Interviewer: What surface of the target does this binder cover?

Designer: The target is 6-O-methylguanine DNA methyltransferase from Corallococcus. The binder, an antibody Fv, covers a helix, the loop after it and the charged C-terminal tail. All structures and binding effects here are computed, with no experimental test.

Interviewer: The target sequence is: MPPKKPAEPLPFSENVMRQVRTIPRGQVRSYAQVALYAGRPGAARGVGRELKHLPGQATQVPWWRVIRSDGTLAPPVAHEQAKRLRAEGVTVNQRGQVFRVALDKARDD

The starting Fv, numbered sequentially along each chain, is: VH: QVQLVQSGAEVKKPGASVKVSCKAFGYTFTRSSSHWVRQAPGQGLEWVGWILNPVDITRYAQKFQGRVTMTRDTSISTAYMELSRLRSDDTAVYYCARLPFEIIRRREDYWGQGTMVTVSS VL: DIQMTQSPSSVSASVGDRVTIACQASQSIGKSLNWYQQRPGKAPQLLIYKGFKLRSGVPSRFSGSGSGTDFTLTINSLQPEDFATYYCQQGFQFPLTFGGGTKLEIK

Predicted starting complex, target first:
Amino acid sequence: MPPKKPAEPLPFSENVMRQVRTIPRGQVRSYAQVALYAGRPGAARGVGRELKHLPGQATQVPWWRVIRSDGTLAPPVAHEQAKRLRAEGVTVNQRGQVFRVALDKARDD
Amino acid sequence: QVQLVQSGAEVKKPGASVKVSCKAFGYTFTRSSSHWVRQAPGQGLEWVGWILNPVDITRYAQKFQGRVTMTRDTSISTAYMELSRLRSDDTAVYYCARLPFEIIRRREDYWGQGTMVTVSS
Amino acid sequence: DIQMTQSPSSVSASVGDRVTIACQASQSIGKSLNWYQQRPGKAPQLLIYKGFKLRSGVPSRFSGSGSGTDFTLTINSLQPEDFATYYCQQGFQFPLTFGGGTKLEIK
Repeated sequence: MPPKKPAEPLPFSENVMRQVRTIPRGQVRSYAQVALYAGRPGAARGVGRELKHLPGQATQVPWWRVIRSDGTLAPPVAHEQAKRLRAEGVTVNQRGQVFRVALDKARDD
Repeated sequence: QVQLVQSGAEVKKPGASVKVSCKAFGYTFTRSSSHWVRQAPGQGLEWVGWILNPVDITRYAQKFQGRVTMTRDTSISTAYMELSRLRSDDTAVYYCARLPFEIIRRREDYWGQGTMVTVSS
Repeated sequence: DIQMTQSPSSVSASVGDRVTIACQASQSIGKSLNWYQQRPGKAPQLLIYKGFKLRSGVPSRFSGSGSGTDFTLTINSLQPEDFATYYCQQGFQFPLTFGGGTKLEIK
């Protein structure tokens, strides 16, 4: 039986979108986790760049489920992101201008 | 105290397979990942692959794709690397490790003692 | 894949000397570079992560610098226990890759 040929690597942008689409409703992942799963563990800021144009667009990519590693929401999109997360049953606390998701304590490397 | 303990040395013939184990102590295995790194005699370090322990997501270096399988058993905090269709240039010490690639928050690495795999005719 | 080019392949120096080791990535890796020390017959051990941060317990005579593609490990005031092989490694993207190593020999 011939060895199965590996699929050609997708561009980083496509891997990011694929990984974000897998985040279930009511769950969140950090930019760092998305970068890791997309194959570039050092590229958390790159994930932010790939997602930054999605807010305000009609899209099936659930960009609002991606948050910062400390649980905070990125300031430019925080109000819209909090609204969408709350609609999914995610608790988002606000202190001043800082929005924070109540994270469970289990985190991967 | 953190420790990674690997299975013992193996001698194999070309075409065989080897499965190396790596048992973790002293940290929460399911909140971590496992790397495998090999070193042929007198040579440098070569990354073989990685497994995310809680979710069983793997990445392999391309030269091993199709020949390596990384698994884990979270109930005994153990990672495994299986390499098939062995050839003489697979002779190396194989290390398991917890490495700092997500490591803005991590200051420590941990390595197993190494497992010598010798492939000879 | 990101190739890591490490130079020199070996260096011979005296106790008290300052030694520098260079590492170049084939594309930008930001600061996602680690340095390891490996003594003969032992597993590697982390010295420096994120380009410049010392692992716990590493003497301050070790330092790292650089970002992007060009990185340097510096050992100030070389000690006899620093006889080892040193490897750089990028942690930016899979597959993770190591430099070819630099063997440091003490005169």

Heavy-chain F101 rests on target L36 and P41, while light-chain G30 has no steady contact. Does F101L+G30E do anything to binding?

Designer: Yes, it strengthens predicted binding and becomes the current lead. L101 keeps only P41, E30 grazes target G42 and R49, and heavy-chain I104 now meets target D109. An aromatic ring seems unnecessary at 101, though neither mutation is isolated.

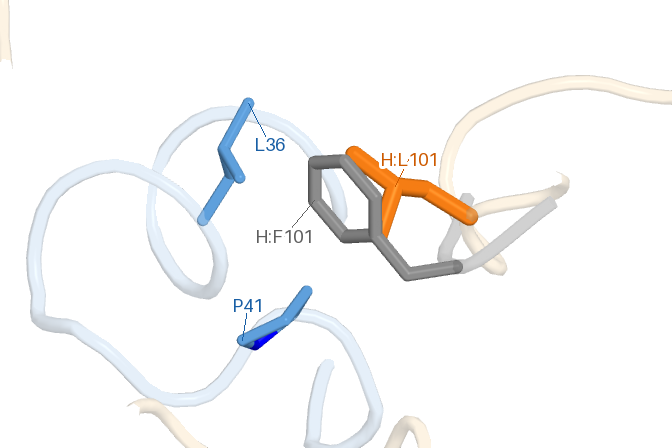
Heavy-chain F101L beside target L36 and P41, with the old side chain gray, the new one orange and target residues blue. These views use one predicted model apiece and draw its polar contacts as dashes; the text follows the consensus of the predictions, so the two can differ.

Interviewer: Heavy-chain S33 grazes target D109. Light-chain F92 covers target G42 and A43, with a backbone hydrogen bond to G42. Is binding preserved in S33K+F92R?

Designer: No, predicted binding falls sharply. No reliable pose emerges, so contacts cannot explain why.

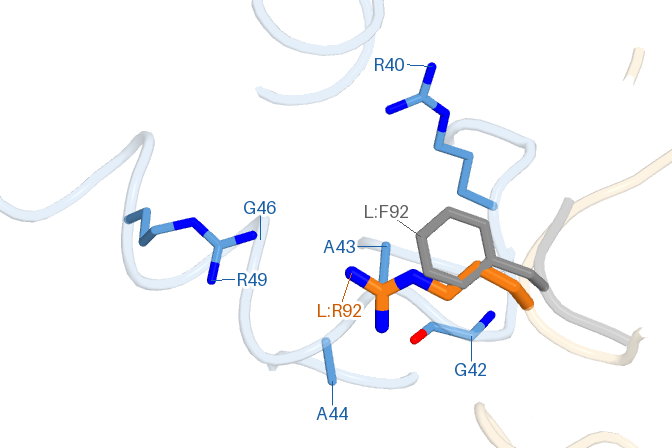
Light-chain F92R, laid onto the earlier pose, near target R40, G42, A43 and R49.

Interviewer: Heavy-chain I103 contacts target A32, Q33, L36 and D109, and its neighbor I104 also meets D109. Light-chain G91 skims target P41 and G42. Is I103E+I104P+G91S better, worse or tied?

Designer: Far worse in the prediction, again without a dependable pose. Losing two hydrophobic side chains and constraining the loop with proline might contribute.

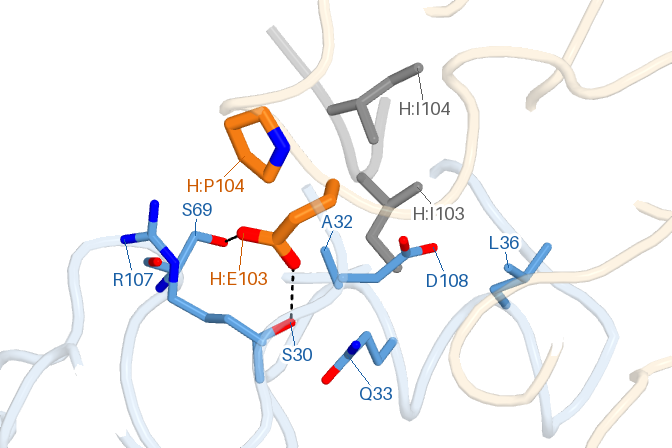
Heavy-chain I103E+I104P near target A32, Q33, L36 and D108.

Interviewer: Heavy-chain E102 lies against target G42, and light-chain G91 still skims that loop. Would E102S+G91T be a gain or a loss?

Designer: A predicted gain, and both mutations carry forward. S102 hydrogen-bonds to the backbone of target P41, while T91 only brushes P41 and G42. A small hydroxyl may suit this backbone better than a carboxylate, but the credit belongs to the pair.

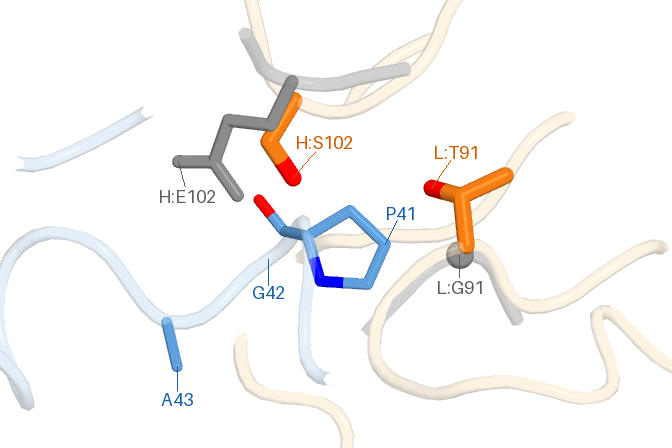
Heavy-chain E102S and light-chain G91T beside target P41, G42 and A43.

Interviewer: Heavy-chain L52 leans on target Y37, heavy-chain P54 has no steady contact, and light-chain Q93 touches and hydrogen-bonds to target R40. How does L52H+P54N+Q93E affect affinity?

Designer: Predicted affinity increases, making this the current lead. H52 stays against Y37 and hydrogen-bonds to it and to the backbone of target D109. E93 forms a salt bridge with R40, and N54 remains unengaged. The new polar bonds plausibly outweigh a lost salt bridge between heavy-chain R98 and D109.

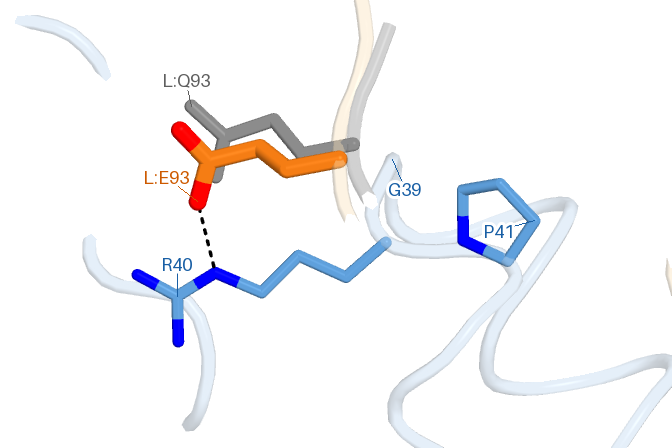
Light-chain Q93E beside target G39, R40 and P41.

Interviewer: Heavy-chain S33 now hydrogen-bonds to target D109, and light-chain E93 pairs with target R40. Does S33G+E93Q change binding at all?

Designer: Yes, it weakens modelled binding. G33 loses contact, and Q93 offers R40 a hydrogen bond without the opposite charge. Either loss could matter, even though heavy-chain R98 regains its bridge to D109.

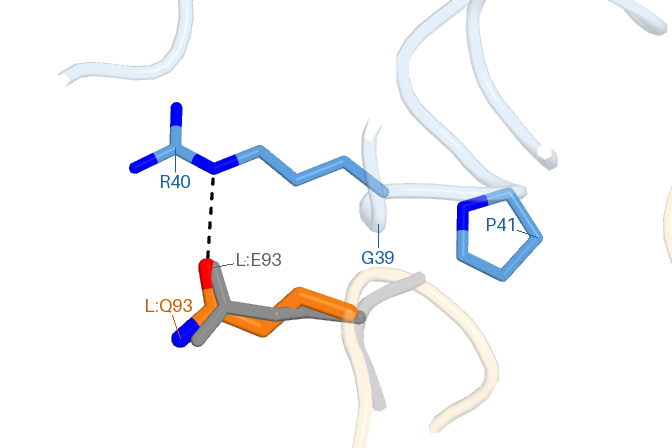
Light-chain E93Q beside target G39, R40 and P41.

Interviewer: Heavy-chain S32 brushes target D108 and D109, while heavy-chain H52 bonds to target Y37 and D109. Does binding survive S32R+H52W?

Designer: No, it is predicted to drop steeply. R32 gains a salt bridge with D109, but W52 hardly contacts Y37 and makes neither of histidine's hydrogen bonds. Tryptophan may be too bulky here, though the arginine could also be responsible.

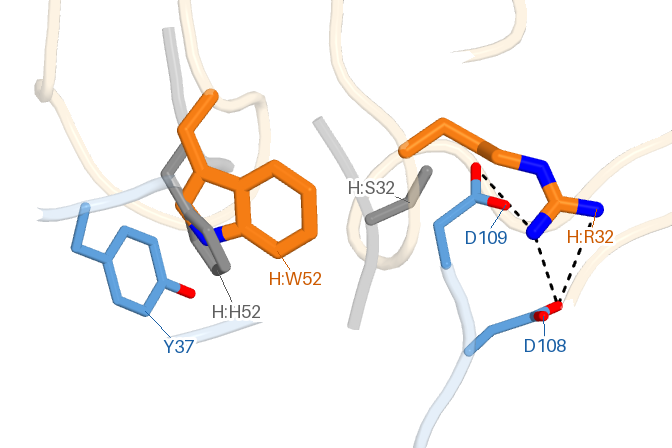
Heavy-chain S32R+H52W near target Y37, D108 and D109.

Interviewer: In the current lead, light-chain T91 shares a backbone hydrogen bond with target G42, and light-chain E93 bridges to target R40. Is T91S+E93Q better, worse or tied?

Designer: Far worse, as computed. The pose shifts, leaving S91 grazing target L36 and Q93 against target P41. The two original residues may jointly keep their loop aligned with the target's.

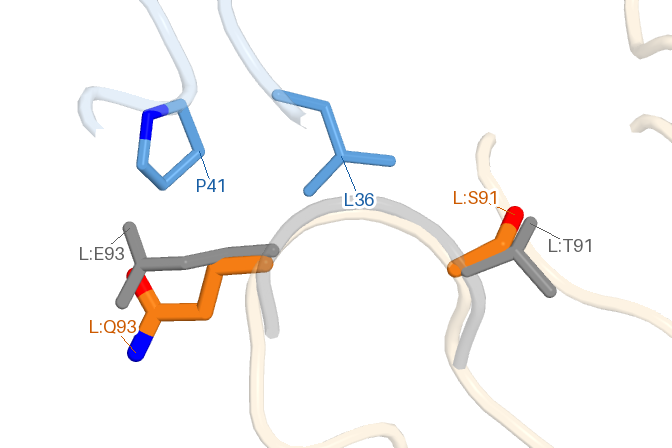
Light-chain T91S+E93Q near target L36 and P41, with the old binder laid onto the new pose.

Interviewer: Heavy-chain L101 and I103 now rest on target P41 and D108, respectively. Would L101I+I103N be a gain or a loss?

Designer: Neither, by prediction, so the current lead stays. I101 keeps P41, while N103 hydrogen-bonds to the D108 backbone and touches target D109. Heavy-chain R98 also bridges to D109 again. Both positions seem to have some latitude.

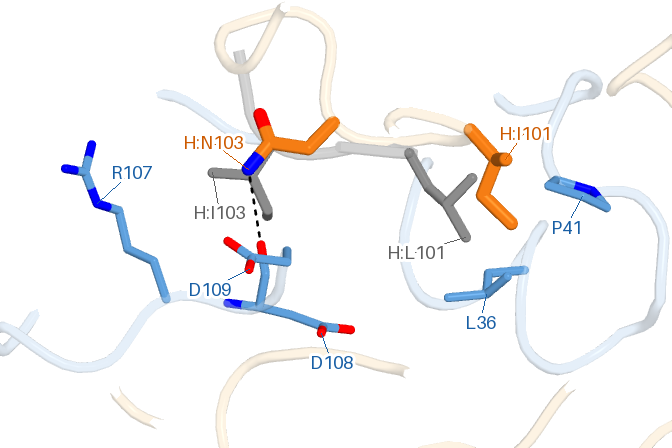
Heavy-chain L101I+I103N near target P41, D108 and D109.

Interviewer: Light-chain F92 covers target G42 and A43, light-chain E93 pairs with target R40, and light-chain F94 lies on target L36, G39 and P41. Both phenylalanines also make backbone hydrogen bonds. What does F92I+E93D+F94L do to affinity?

Designer: Expected affinity decreases greatly. The binder shifts, I92 and D93 make only glancing contacts, and L94 keeps just L36, although heavy-chain W50 picks up target Y37. This loop may need the rings' breadth, glutamate's reach or both.

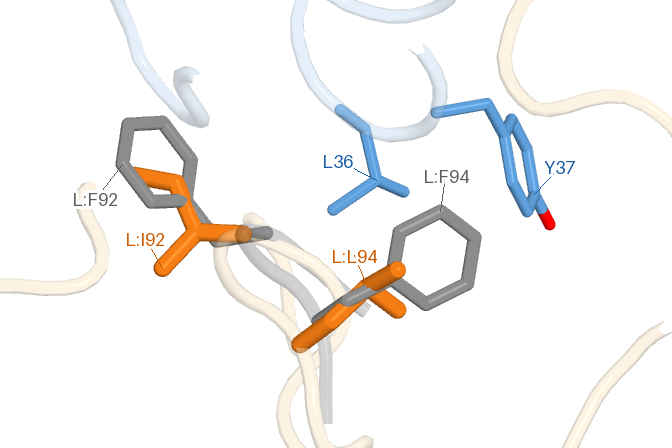
Light-chain F92I+F94L near target L36 and Y37, with the old binder laid onto the new pose.

Interviewer: Heavy-chain R31 salt-bridges to target D104, touches target A106 and bonds backbone to backbone with target D109. Light-chain S32 skims target G42. Does R31Q+S32D alter binding?

Designer: Yes, it weakens predicted binding. Q31 hydrogen-bonds to D104 and the tail's backbone, and heavy-chain V55 meets target Y37. D32 still skims G42, but light-chain F92 loses its hold on target G42 and A43. That or the missing salt bridge could explain the decline.

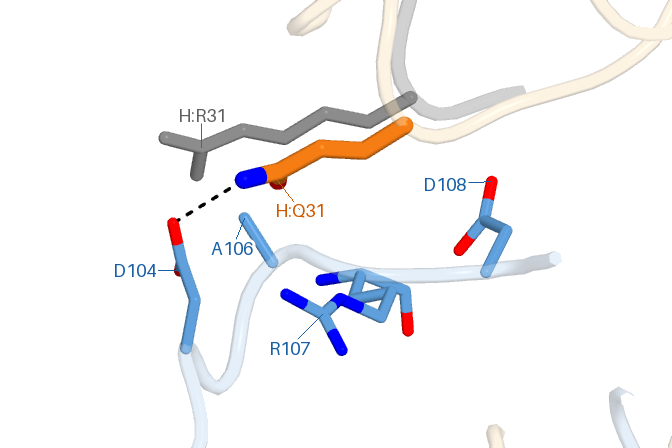
Heavy-chain R31Q near target D104, A106, R107 and D108.

Interviewer: Heavy-chain R31 and light-chain E93 pair with target D104 and R40, while heavy-chain R105 sits near the like-charged target R107. Is binding preserved in R31Y+R105K+E93S?

Designer: No, modelled binding is reduced. Y31 keeps only target A106, K105 has no steady contact, and S93 merely rests against R40. Losing both salt bridges probably outweighs any relief from repulsion.

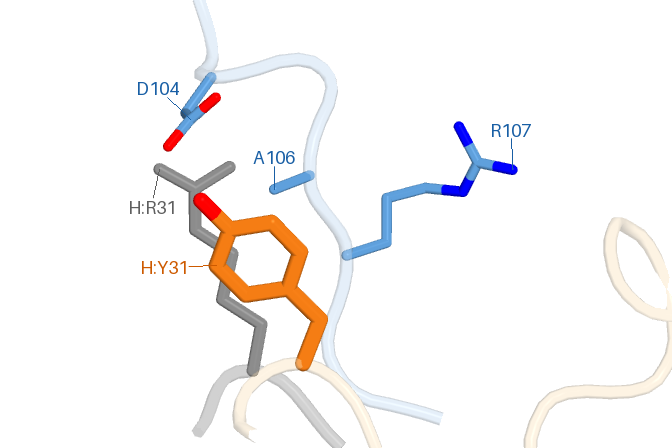
Heavy-chain R31Y near target D104, A106 and R107.

Interviewer: With heavy-chain R31 bridging to target D104 and light-chain T91 bonded to target G42, is R31K+T91S better, worse or tied?

Designer: Worse, in the prediction. K31 keeps the backbone bond to target D109 but trades D104 for the backbone of target K105, and S91 loses the G42 bond. Positive charge alone may not replace arginine's longer, forked side chain, though the serine could share the blame.

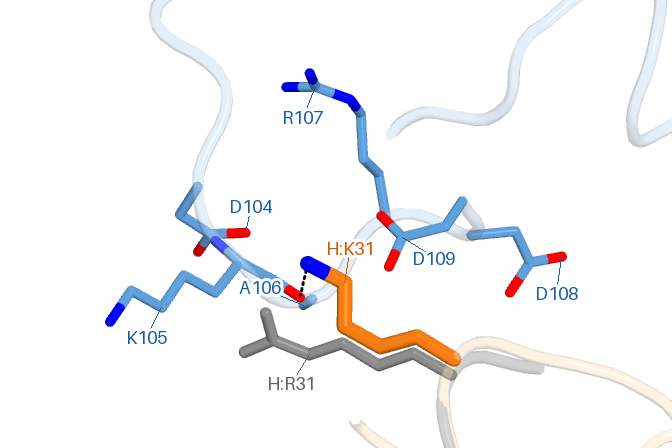
Heavy-chain R31K near target D104, K105 and D109.

Interviewer: Heavy-chain R31, heavy-chain R106 and light-chain E93 form salt bridges with target D104, D108 and R40, respectively. Would R31N+R106D+E93I be a gain or a loss?

Designer: A large predicted loss, with a shifted pose. N31 hydrogen-bonds to D104 and I93 touches R40, but those salt bridges are gone, and D106 puts negative charge beside D108. Poor charge matching is the likely cause.

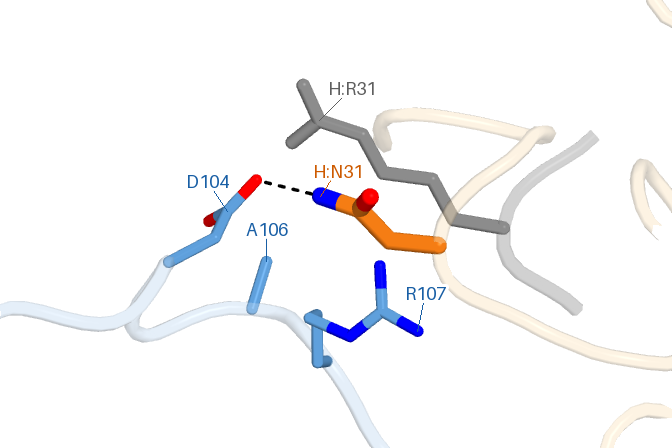
Heavy-chain R31N near target D104, A106 and R107.

Interviewer: Heavy-chain R106 pairs with target D108, light-chain T91 bonds to target G42, and light-chain L96 brushes target P41. How does R106I+T91P+L96I affect affinity?

Designer: Computed affinity decreases. I106 lies against target D109 without a salt bridge, P91 only grazes P41 and G42, and I96 has no steady contact. Heavy-chain H52 also loses its hydrogen bond to target Y37, so several losses may add up.

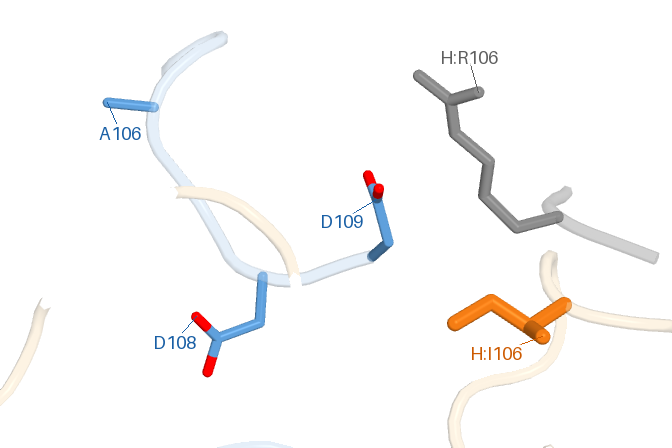
Heavy-chain R106I near target A106, D108 and D109.

Interviewer: Which design comes out best overall?

Designer: The one with heavy-chain L52H+P54N+F101L+E102S and light-chain G30E+G91T+Q93E. It is predicted to bind far better than the start, with a confidently modelled interface.

Its sequence is: VH: QVQLVQSGAEVKKPGASVKVSCKAFGYTFTRSSSHWVRQAPGQGLEWVGWIHNNVDITRYAQKFQGRVTMTRDTSISTAYMELSRLRSDDTAVYYCARLPLSIIRRREDYWGQGTMVTVSS VL: DIQMTQSPSSVSASVGDRVTIACQASQSIEKSLNWYQQRPGKAPQLLIYKGFKLRSGVPSRFSGSGSGTDFTLTINSLQPEDFATYYCQQTFEFPLTFGGGTKLEIK

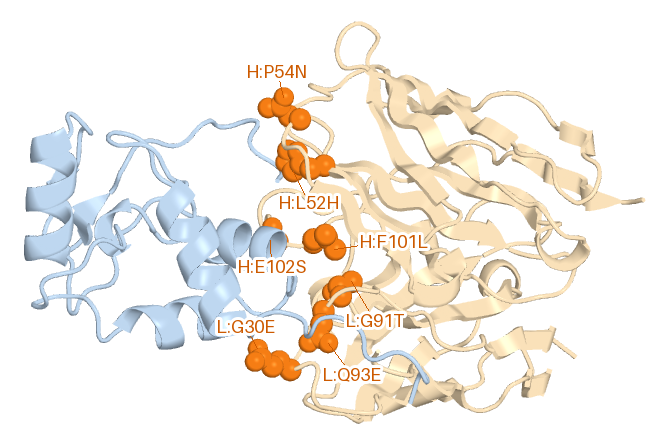
The whole final complex, with the target pale blue, the binder pale orange and side chains that differ from the start as orange spheres.

Interviewer: What does this target want from a binder?

Designer: The predictions favor matched charges: glutamate at light-chain 93 for target R40, and arginines at heavy-chain 31 for target D104 and at heavy-chain 98 and 106 for target D108. Along the target's G39 to A43 loop, they favor light-chain T91, F92 and F94, which supply backbone hydrogen bonds and aromatic cover, plus an aliphatic residue at heavy-chain 101 against target P41. At the helix, they favor heavy-chain W50 against target L36 and a compact hydrogen-bonding ring, histidine, at heavy-chain 52 against target Y37.

They disfavor removing the salt bridges at heavy-chain 31 and 106 or light-chain 93, placing an acid beside target D108, or putting tryptophan at heavy-chain 52. Even conservative swaps across light-chain 91 to 94 can displace the modelled binder. Every mutant combines mutations, so these preferences for individual positions remain inferences.